# Editing a nanobody against KstR2

The target was the HTH-type transcriptional repressor KstR2 from Mycobacterium.

Target sequence: MGREEFERRPTPRSSMACRKTPVQDRSKDTVRRILDAATTILKERGYDGTSTNRIAAGAGISPGSLYQYFPNKDAILNTVVEEYFQDLLDRMASRLAELLDCDLESAVSAAIEAQVDALLERPEILRLVCRQLPGQTATELLKPLEALMTATIKGYVLARQPLTVDMDLDTATWIVVRLLGTTVRYVVDQPPITKDVFVAEMTRLVLSHPITWYCSPPAKPAPSAALAQALPGPAKLVTNAGHRE

Starting nanobody, numbered sequentially along the chain: DVQLVESGGGLVQPGGSLRLSCAASGFLFWFYSMGWFRQAPGKEREFIGAIRPSGGGTYYAVSEKGRFTISRDNSKNTLYLQMNSLRPEDTAVYYCAAGQMISVGGVLLPLLQYWGQGTLVTVSS

Predicted starting complex, target first:
């Protein structure tokens, strides 16, 4: 069986995360208001200007009521950050799956544009991560996106040239993913470079890498199943040695 | 640098209970989905369940049948597996793992990055 069926159950209460499980519509509404208020206040006042009192006021609840859901502002902001990156990963994975069928130049250009667009959905959260948190924290938070890009690139190459790749694919992919990491700096730093110019220049740079020599002619459209095969799944995790970085 | 260390394994009689722990270090525990897997002798590694970082839910393999409960304590960087009504067929090495659960077209796919060394659970009379 290639996929594991899942049954969702309520998350047990945690001392560092949400203390009150949002298992009812009213509790879920209150948690959402808290997270939205925190995001708004973060955008307006930065990390140091964000407090549980301001969040509670913005959510229309008492500070005492807020503490029934979250123990401190960092728990709230960690949840906001986690939601941001989870949404980013889901949107990127869906977009990248669509691009596996495309010719190389179109796929590279659309992937870079999709990454820019995804990062721009909530740039205040990305800026918090990159500017106001320790640099090792920002690096850690971006690792899942890098893993997704790595799996996508390898899947794209191997679907077109499964037996004849004579370069170190791991090394080449690592380098290309680091080049694509420039997109984060583009969004965070807001240089005077339009999105279209950035995408065009990054596309030219990626297409100059020898890894693309193995992708020149599209063989057959790679369906969304190729992305699923490139990602570690429950069945793949059960059968894999589990020593990949 | 990254470490996931399981503990709490051992010998238990059928019908008994056992609580496994997974101590995590070297990464941002609060950011990761955490999962439990097991591997019985001569069998493939089997998914048990996973828990998202914050309020995002707890997920179990349909075959698990409600005997196990996954929890986490972000203040202690620790993942737990409470196992009740244990049976001889639960005998396996139990592993914890860290990563993300990604949704593509409504299908959940794990993107697991870190694995523990495993702890042996033996259910025998």
């Amino acid at each position: 069986m290639g996929r594991e069926e899942f049954e969702r159950r309520p998350t047990p209460r945690s001392s560092m995360a949400c203390r009150k499980t949002p298992v009812q519509d009213r509790s879920k509404d209150t948690v959402r208001r808290i997270l939205d208020a925190a995001t708004t206040i973060l955008k307006e006042r930065g990390y140091d200007g964000t407090s549980t009192n301001r969040i509670a006021a913005g959510a229309g609840i008492s500070p005492g009521s807020l503490y029934q859901y979250f123990p401190n502002k960092d728990a709230i902001l960690n949840t906001v950050v986690e939601e941001y990156f989870q949404d980013l990963l889901d949107r990127m994975a869906s977009r990248l799956a669509e691009l596996l069928d495309c010719d190389l130049e179109s796929a590279v250009s659309a992937a870079i544009e999709a990454q820019v667009d995804a990062l721009l959905e909530r740039p205040e959260i990305l800026r918090l991560v990159c500017r106001q948190l320790p640099g090792q924290t920002a690096t850690e938070l971006l690792k899942p996106l890098e893993a997704l890009m790595t799996a996508t690139i390898k899947g794209y190459v191997l679907a077109r040239q499964p037996l004849t790749v004579d370069m170190d694919l791991d090394t080449a992919t690592w380098i290309v993913v680091r080049l694509l990491g420039t997109t984060v700096r583009y969004v965070v730093d807001q240089p005077p470079i339009t999105k279209d110019v950035f995408v065009a220049e990054m596309t030219r740079l990626v297409l100059s890498h020898p890894i693309t020599w193995y992708c020149s002619p599209p063989a057959k459209p790679a369906p969304s199943a190729a992305l699923a095969q490139a990602l570690p799944g429950p069945a793949k995790l059960v059968t894999n040695a589990g020593h990949r970085e | 640098d990254v470490q996931l260390v399981e503990s709490g394994g051992g010998l238990v009689q059928p019908g008994g209970s056992l609580r496994l722990s997974c101590a995590a270090s070297g990464f941002l525990f609060w950011f990761y989905s955490m999962g439990w897997f097991r591997q019985a002798p001569g069998k493939e590694r089997e998914f048990i369940g996973a828990i998202r970082p914050s309020g995002g839910g707890t997920y179990y393999a349909v075959s698990e049948k409600g005997r196990f409960t996954i929890s986490r304590d972000n203040s202690k960087n620790t993942l737990y597996l409470q196992m009740n009504s244990l049976r001889p067929e639960d005998t396996a090495v139990y592993y914890c793992a860290a990563g993300q659960m990604i949704s593509v077209g409504g299908v959940l796919l794990p993107l697991l990055q870190y694995w523990g060394q495993g702890t042996l659970v033996t259910v025998s009379s």

All structures and outcomes described here are computed predictions, unconfirmed by measurement.

## Serine in place of Pro110, tyrosine in place of Leu111

With serine at 110 and tyrosine at 111 in CDR3, the modelled interaction became far weaker. In the starting template, Pro110 had grazed target Pro232, while Leu111 lay against target Ala147 and Pro232. The variant could not be placed reliably. Tyrosine may have crowded this nonpolar patch, or losing proline may have loosened the loop.

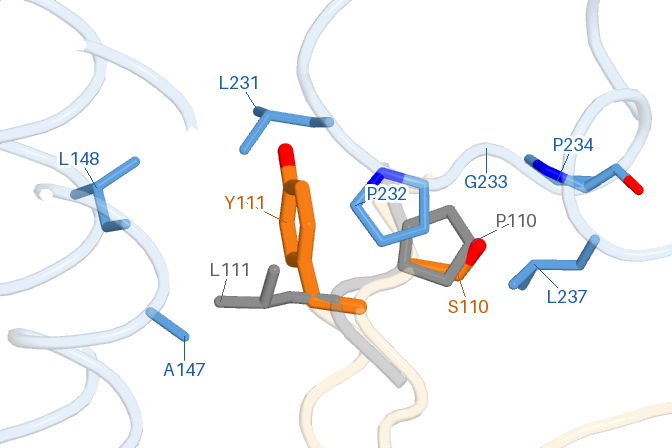
Tyr111 and Ser110 overlaid on the template pose near target Ala147 and Pro232, with old side chains gray, new ones orange and target residues blue. These views use one predicted model apiece and draw its polar contacts as dashes; the text goes by what most predictions agree on, which may be fewer bonds.

## Tyrosine in place of Pro53 and Thr58

Tyrosines at CDR2 positions 53 and 58 weakened the modelled interaction. Tyr53 still met target Glu82, as proline had. Tyr58 rested against target Thr11 in a shifted pose, without threonine's hydrogen bond to that residue or its backbone pairing with target Arg9. Those losses plausibly mattered, although neither edit was tested alone.

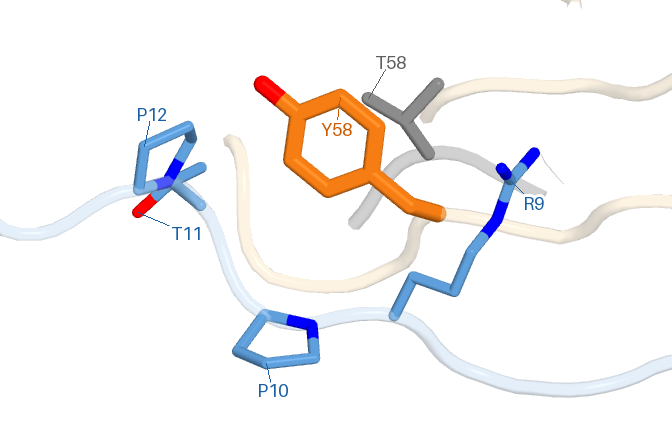
Tyrosine in place of Thr58, beside target Arg9 and Thr11.

## Tyrosine in place of Ser54

A single tyrosine at CDR2 position 54 made the modelled interaction much weaker. Serine had only brushed target Thr79, and no dependable pose emerged for the variant. A lightly contacting position may still have little room for an aromatic ring.

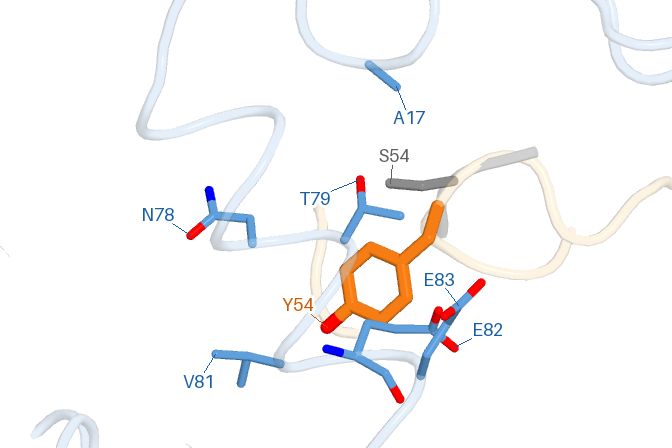
Tyrosine in place of Ser54, overlaid on the template pose near target Thr79 and Glu82.

## Alanine in place of Tyr32, leucine in place of Ile102

The modelled interaction weakened sharply with alanine at CDR1 position 32 and leucine at CDR3 position 102. Tyr32 had packed against and hydrogen-bonded to target Glu140, whereas Ile102 had skimmed the target helix around Leu89. The variant's pose was uncertain, but alanine has neither ring nor hydroxyl, making it the likelier cause.

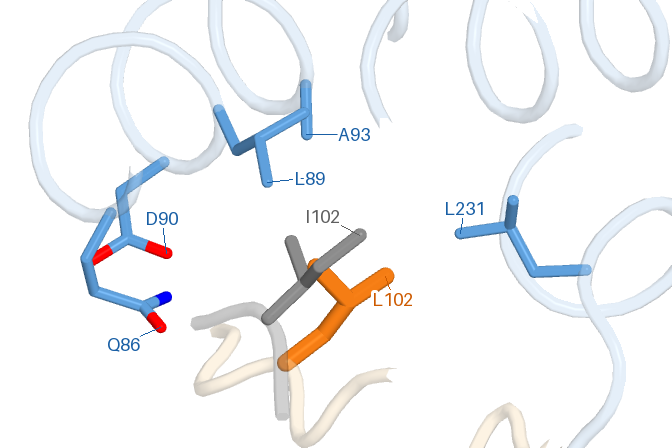
Leucine in place of Ile102, overlaid on the template pose near target Leu89 and Ala93.

## Glycine in place of Ser54, serine in place of Gly56, alanine in place of Leu111

Combining glycine at 54, serine at 56 and alanine at 111 gave a far weaker modelled interaction. The Gly56 backbone had hydrogen-bonded to target Arg8, and Leu111 had covered target Ala147 and Pro232. Altered CDR2 flexibility or lost CDR3 packing could have been responsible, but there was no reliable pose to inspect. The starting design remained the template.

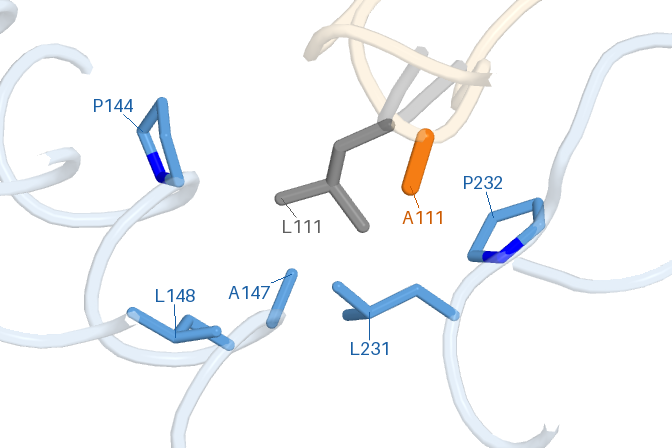
Alanine in place of Leu111, overlaid on the template pose near target Ala147 and Pro232.

## Glutamate in place of Gly57, asparagine in place of Ser103

Glutamate at CDR2 position 57 and asparagine at CDR3 position 103 strengthened the modelled interaction. Where glycine had scarcely reached target Arg8, Glu57 formed a salt bridge with it. Asn103 preserved a backbone hydrogen bond to target Asp90, and binder Gly55 and Thr58 gained hydrogen bonds to target Thr11 and Arg9, respectively. Charge pairing probably helped, though its effect was not isolated. Both edits entered the template.

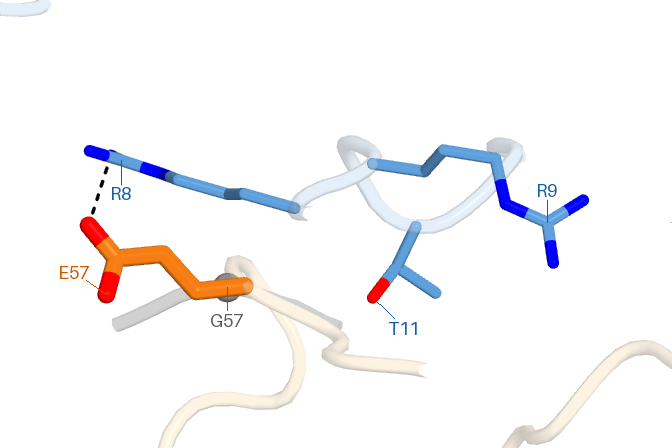
Glutamate in place of Gly57, beside target Arg8, Arg9 and Thr11.

## Lysine in place of Gln100

With lysine at CDR3 position 100, the modelled interaction grew stronger. Lys100 retained glutamine's packing against target Leu89 and Pro144 and added a salt bridge to target Glu82. Its hydrocarbon stem and charged tip apparently suited a nonpolar surface bordered by an acid. Binder Trp30, Met101 and Leu111 also gained packing, while Val62 lost its backbone pairing with target Glu5. This variant became the template.

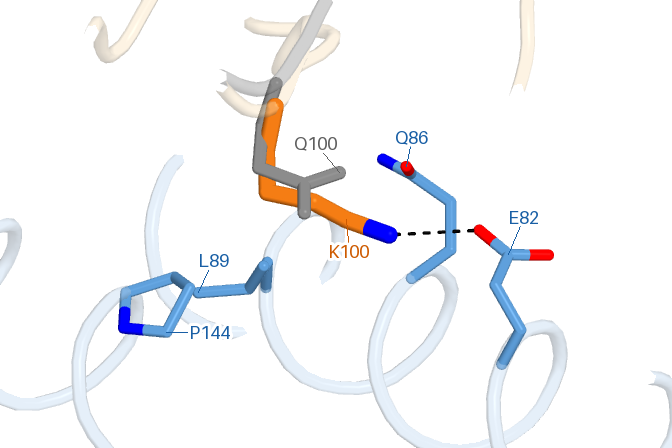
Lysine in place of Gln100 near target Glu82, Leu89 and Pro144, with the old binder overlaid on the new pose.

## Leucine in place of Gln113

Leucine at CDR3 position 113 left the modelled interaction essentially unchanged. It settled against target Lys143, Pro144 and Ala147, which glutamine had hardly reached. The pose moved and new framework contacts formed, but binder Tyr59 parted from target Phe6. Gains and losses may have cancelled, and the edit was not kept.

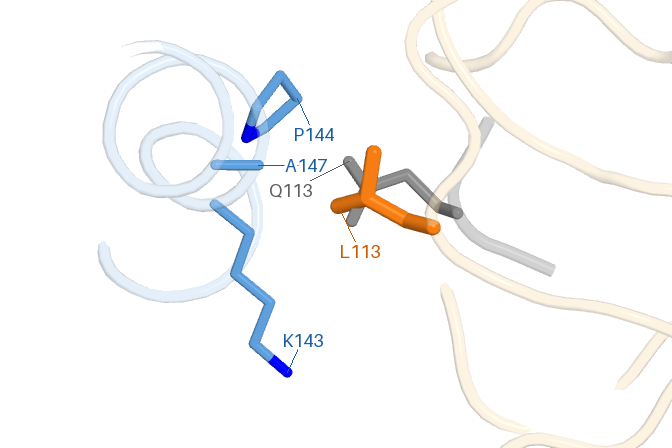
Leucine in place of Gln113, beside target Lys143, Pro144 and Ala147.

## Phenylalanine in place of Leu112

The modelled interaction was about as strong with phenylalanine at CDR3 position 112. Leucine had rested on target Pro234, whereas the ring only grazed target Pro232. As the pose shifted, binder Tyr32 and Gln113 gained packing while Trp30, Tyr59 and Leu111 lost some, suggesting an even trade. The template stayed as it was.

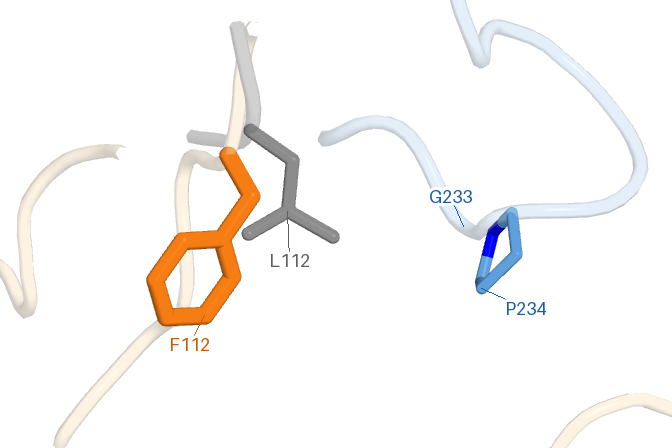
Phenylalanine in place of Leu112, beside target Gly233 and Pro234.

## Leucine in place of Met101, Ile102 and Gln113

Leucines at CDR3 positions 101, 102 and 113 produced a stronger modelled interaction. Leu101 kept the backbone hydrogen bond to target Gln86 but gave up methionine's contact with target Phe6. Leu102 reached target Ala93 as well as Leu89, and Leu113 again covered target Lys143, Pro144 and Ala147.

The pose shifted, breaking the binder's Glu57 salt bridge and the backbone pairing of its Tyr60 with target Glu7. Closer nonpolar packing on the helices may have outweighed these losses. Leu113 alone had made little difference, and the other edits were not isolated, so all three joined the template with no single one credited.

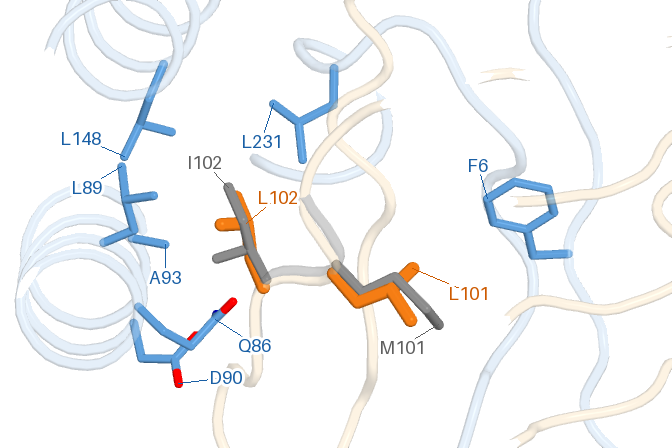
Leucine in place of Met101 and Ile102, near target Gln86, Leu89 and Ala93.

## Proline in place of Thr58, phenylalanine in place of Leu112

Proline at 58 together with phenylalanine at 112 greatly weakened the modelled interaction. Thr58 by now touched the target only lightly, and Pro58 made no lasting contact, while either residue at 112 brushed target Pro232. The binder moved, however, losing the Lys100 salt bridge and a hydrogen bond from its Tyr114 to target Glu140. Since an earlier template had tolerated Phe112, backbone distortion by proline seemed the likelier cause.

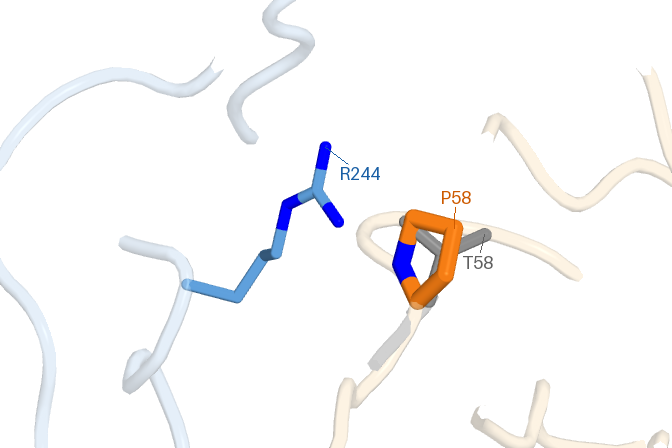
Proline in place of Thr58, shown with target Arg244.

## Tyrosine in place of Leu113

A much weaker modelled interaction followed when position 113 became tyrosine. Leucine had spanned target Lys143, Pro144 and Ala147, but tyrosine held only Pro144. Binder Tyr32 and Val62 also lost packing in the altered pose. As both glutamine and leucine had been accommodated, the rigid ring was probably too bulky.

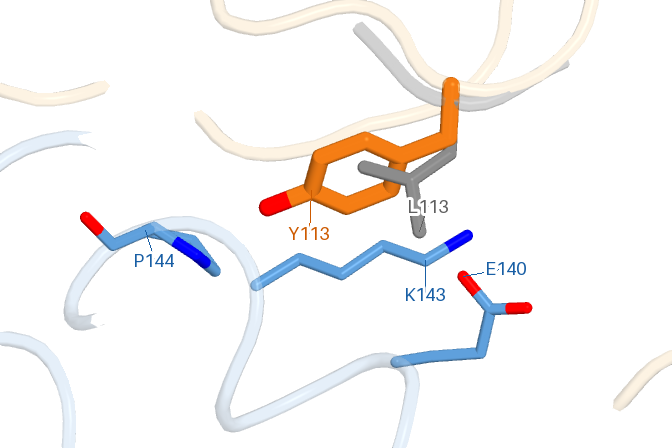
Tyrosine in place of Leu113 near target Lys143 and Pro144, with the old binder overlaid on the new pose.

## Isoleucine in place of Leu108, glutamine in place of Leu109

Isoleucine at 108 and glutamine at 109 in CDR3 made no appreciable difference to the modelled interaction. Leu108 had lain against target Val238, and Leu109 against target Ala228 and Leu231. Neither replacement kept a stable contact in the shifted pose, suggesting that this packing contributed little. The template retained its leucines.

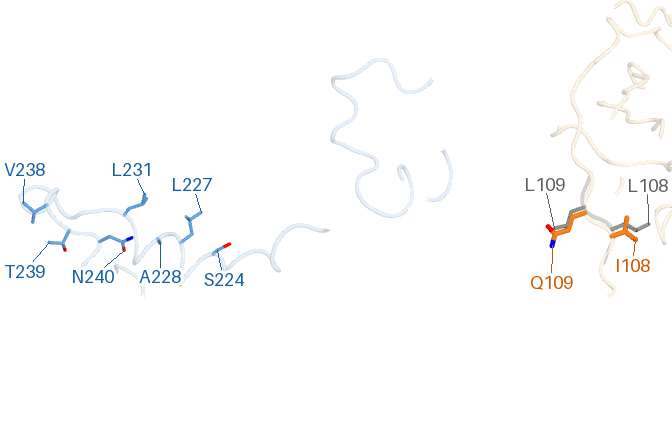
Binder Ile108 and Gln109, shown with target Ala228, Leu231 and Val238.

## Aspartate in place of Asn103, isoleucine in place of Gly105, tyrosine in place of Leu108

The modelled interaction became far weaker with aspartate at 103, isoleucine at 105 and tyrosine at 108. In the template, the Asn103 backbone had bonded to target Asp90, Gly105 had skimmed target Ser94, and Leu108 had met target Val238. The variant had no trustworthy pose, so repulsion between the aspartates and crowding by the larger residues remained conjectures.

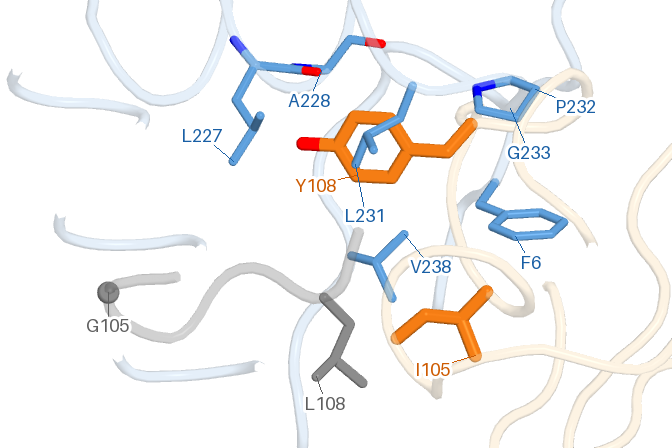
Tyr108 and Ile105 overlaid on the template pose near target Leu231 and Val238.

## The final design and what the predictions favored

The best design carried Glu57, Lys100, Leu101, Leu102, Asn103 and Leu113. Its modelled interaction was far stronger than the starting design's, and its interface was predicted with confidence.

Final sequence: DVQLVESGGGLVQPGGSLRLSCAASGFLFWFYSMGWFRQAPGKEREFIGAIRPSGGETYYAVSEKGRFTISRDNSKNTLYLQMNSLRPEDTAVYYCAAGKLLNVGGVLLPLLLYWGQGTLVTVSS

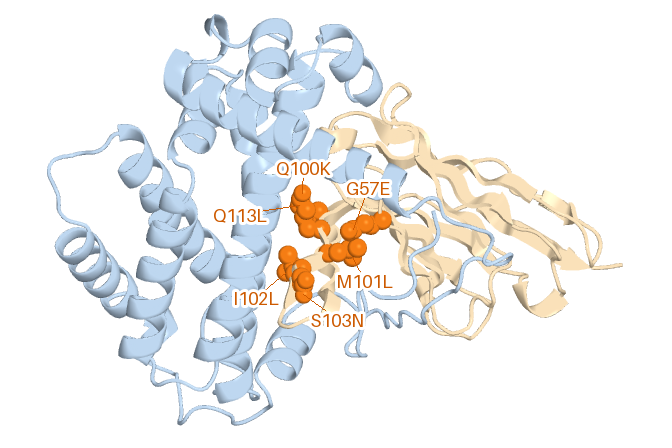
The final complex, with the target pale blue, the binder pale orange and the edited side chains as orange spheres.

The predictions favored nonpolar coverage of the target's helices, with polar partners for their acidic residues. In CDR1, Leu28, Trp30 and Phe31 gathered around target Leu141, while the binder's Tyr32 and Tyr114 hydrogen-bonded to target Glu140. In CDR3, the clearest single gain came from lysine at 100, opposite target Glu82. Leucines at 101, 102 and 113 were favored as a group, Leu111 covered target Pro144, Ala147 and Leu148, and the binder's backbone at 101 and 103 bonded to target Gln86 and Asp90. Packing by binder residues 108 and 109 appeared dispensable.

The predictions disfavored tyrosine at binder positions 54 and 113. Less directly, combined edits argued against proline or tyrosine at 58, removing the Tyr32 ring, resizing Leu111, or pairing an acid at 103 with added bulk at 105 and 108.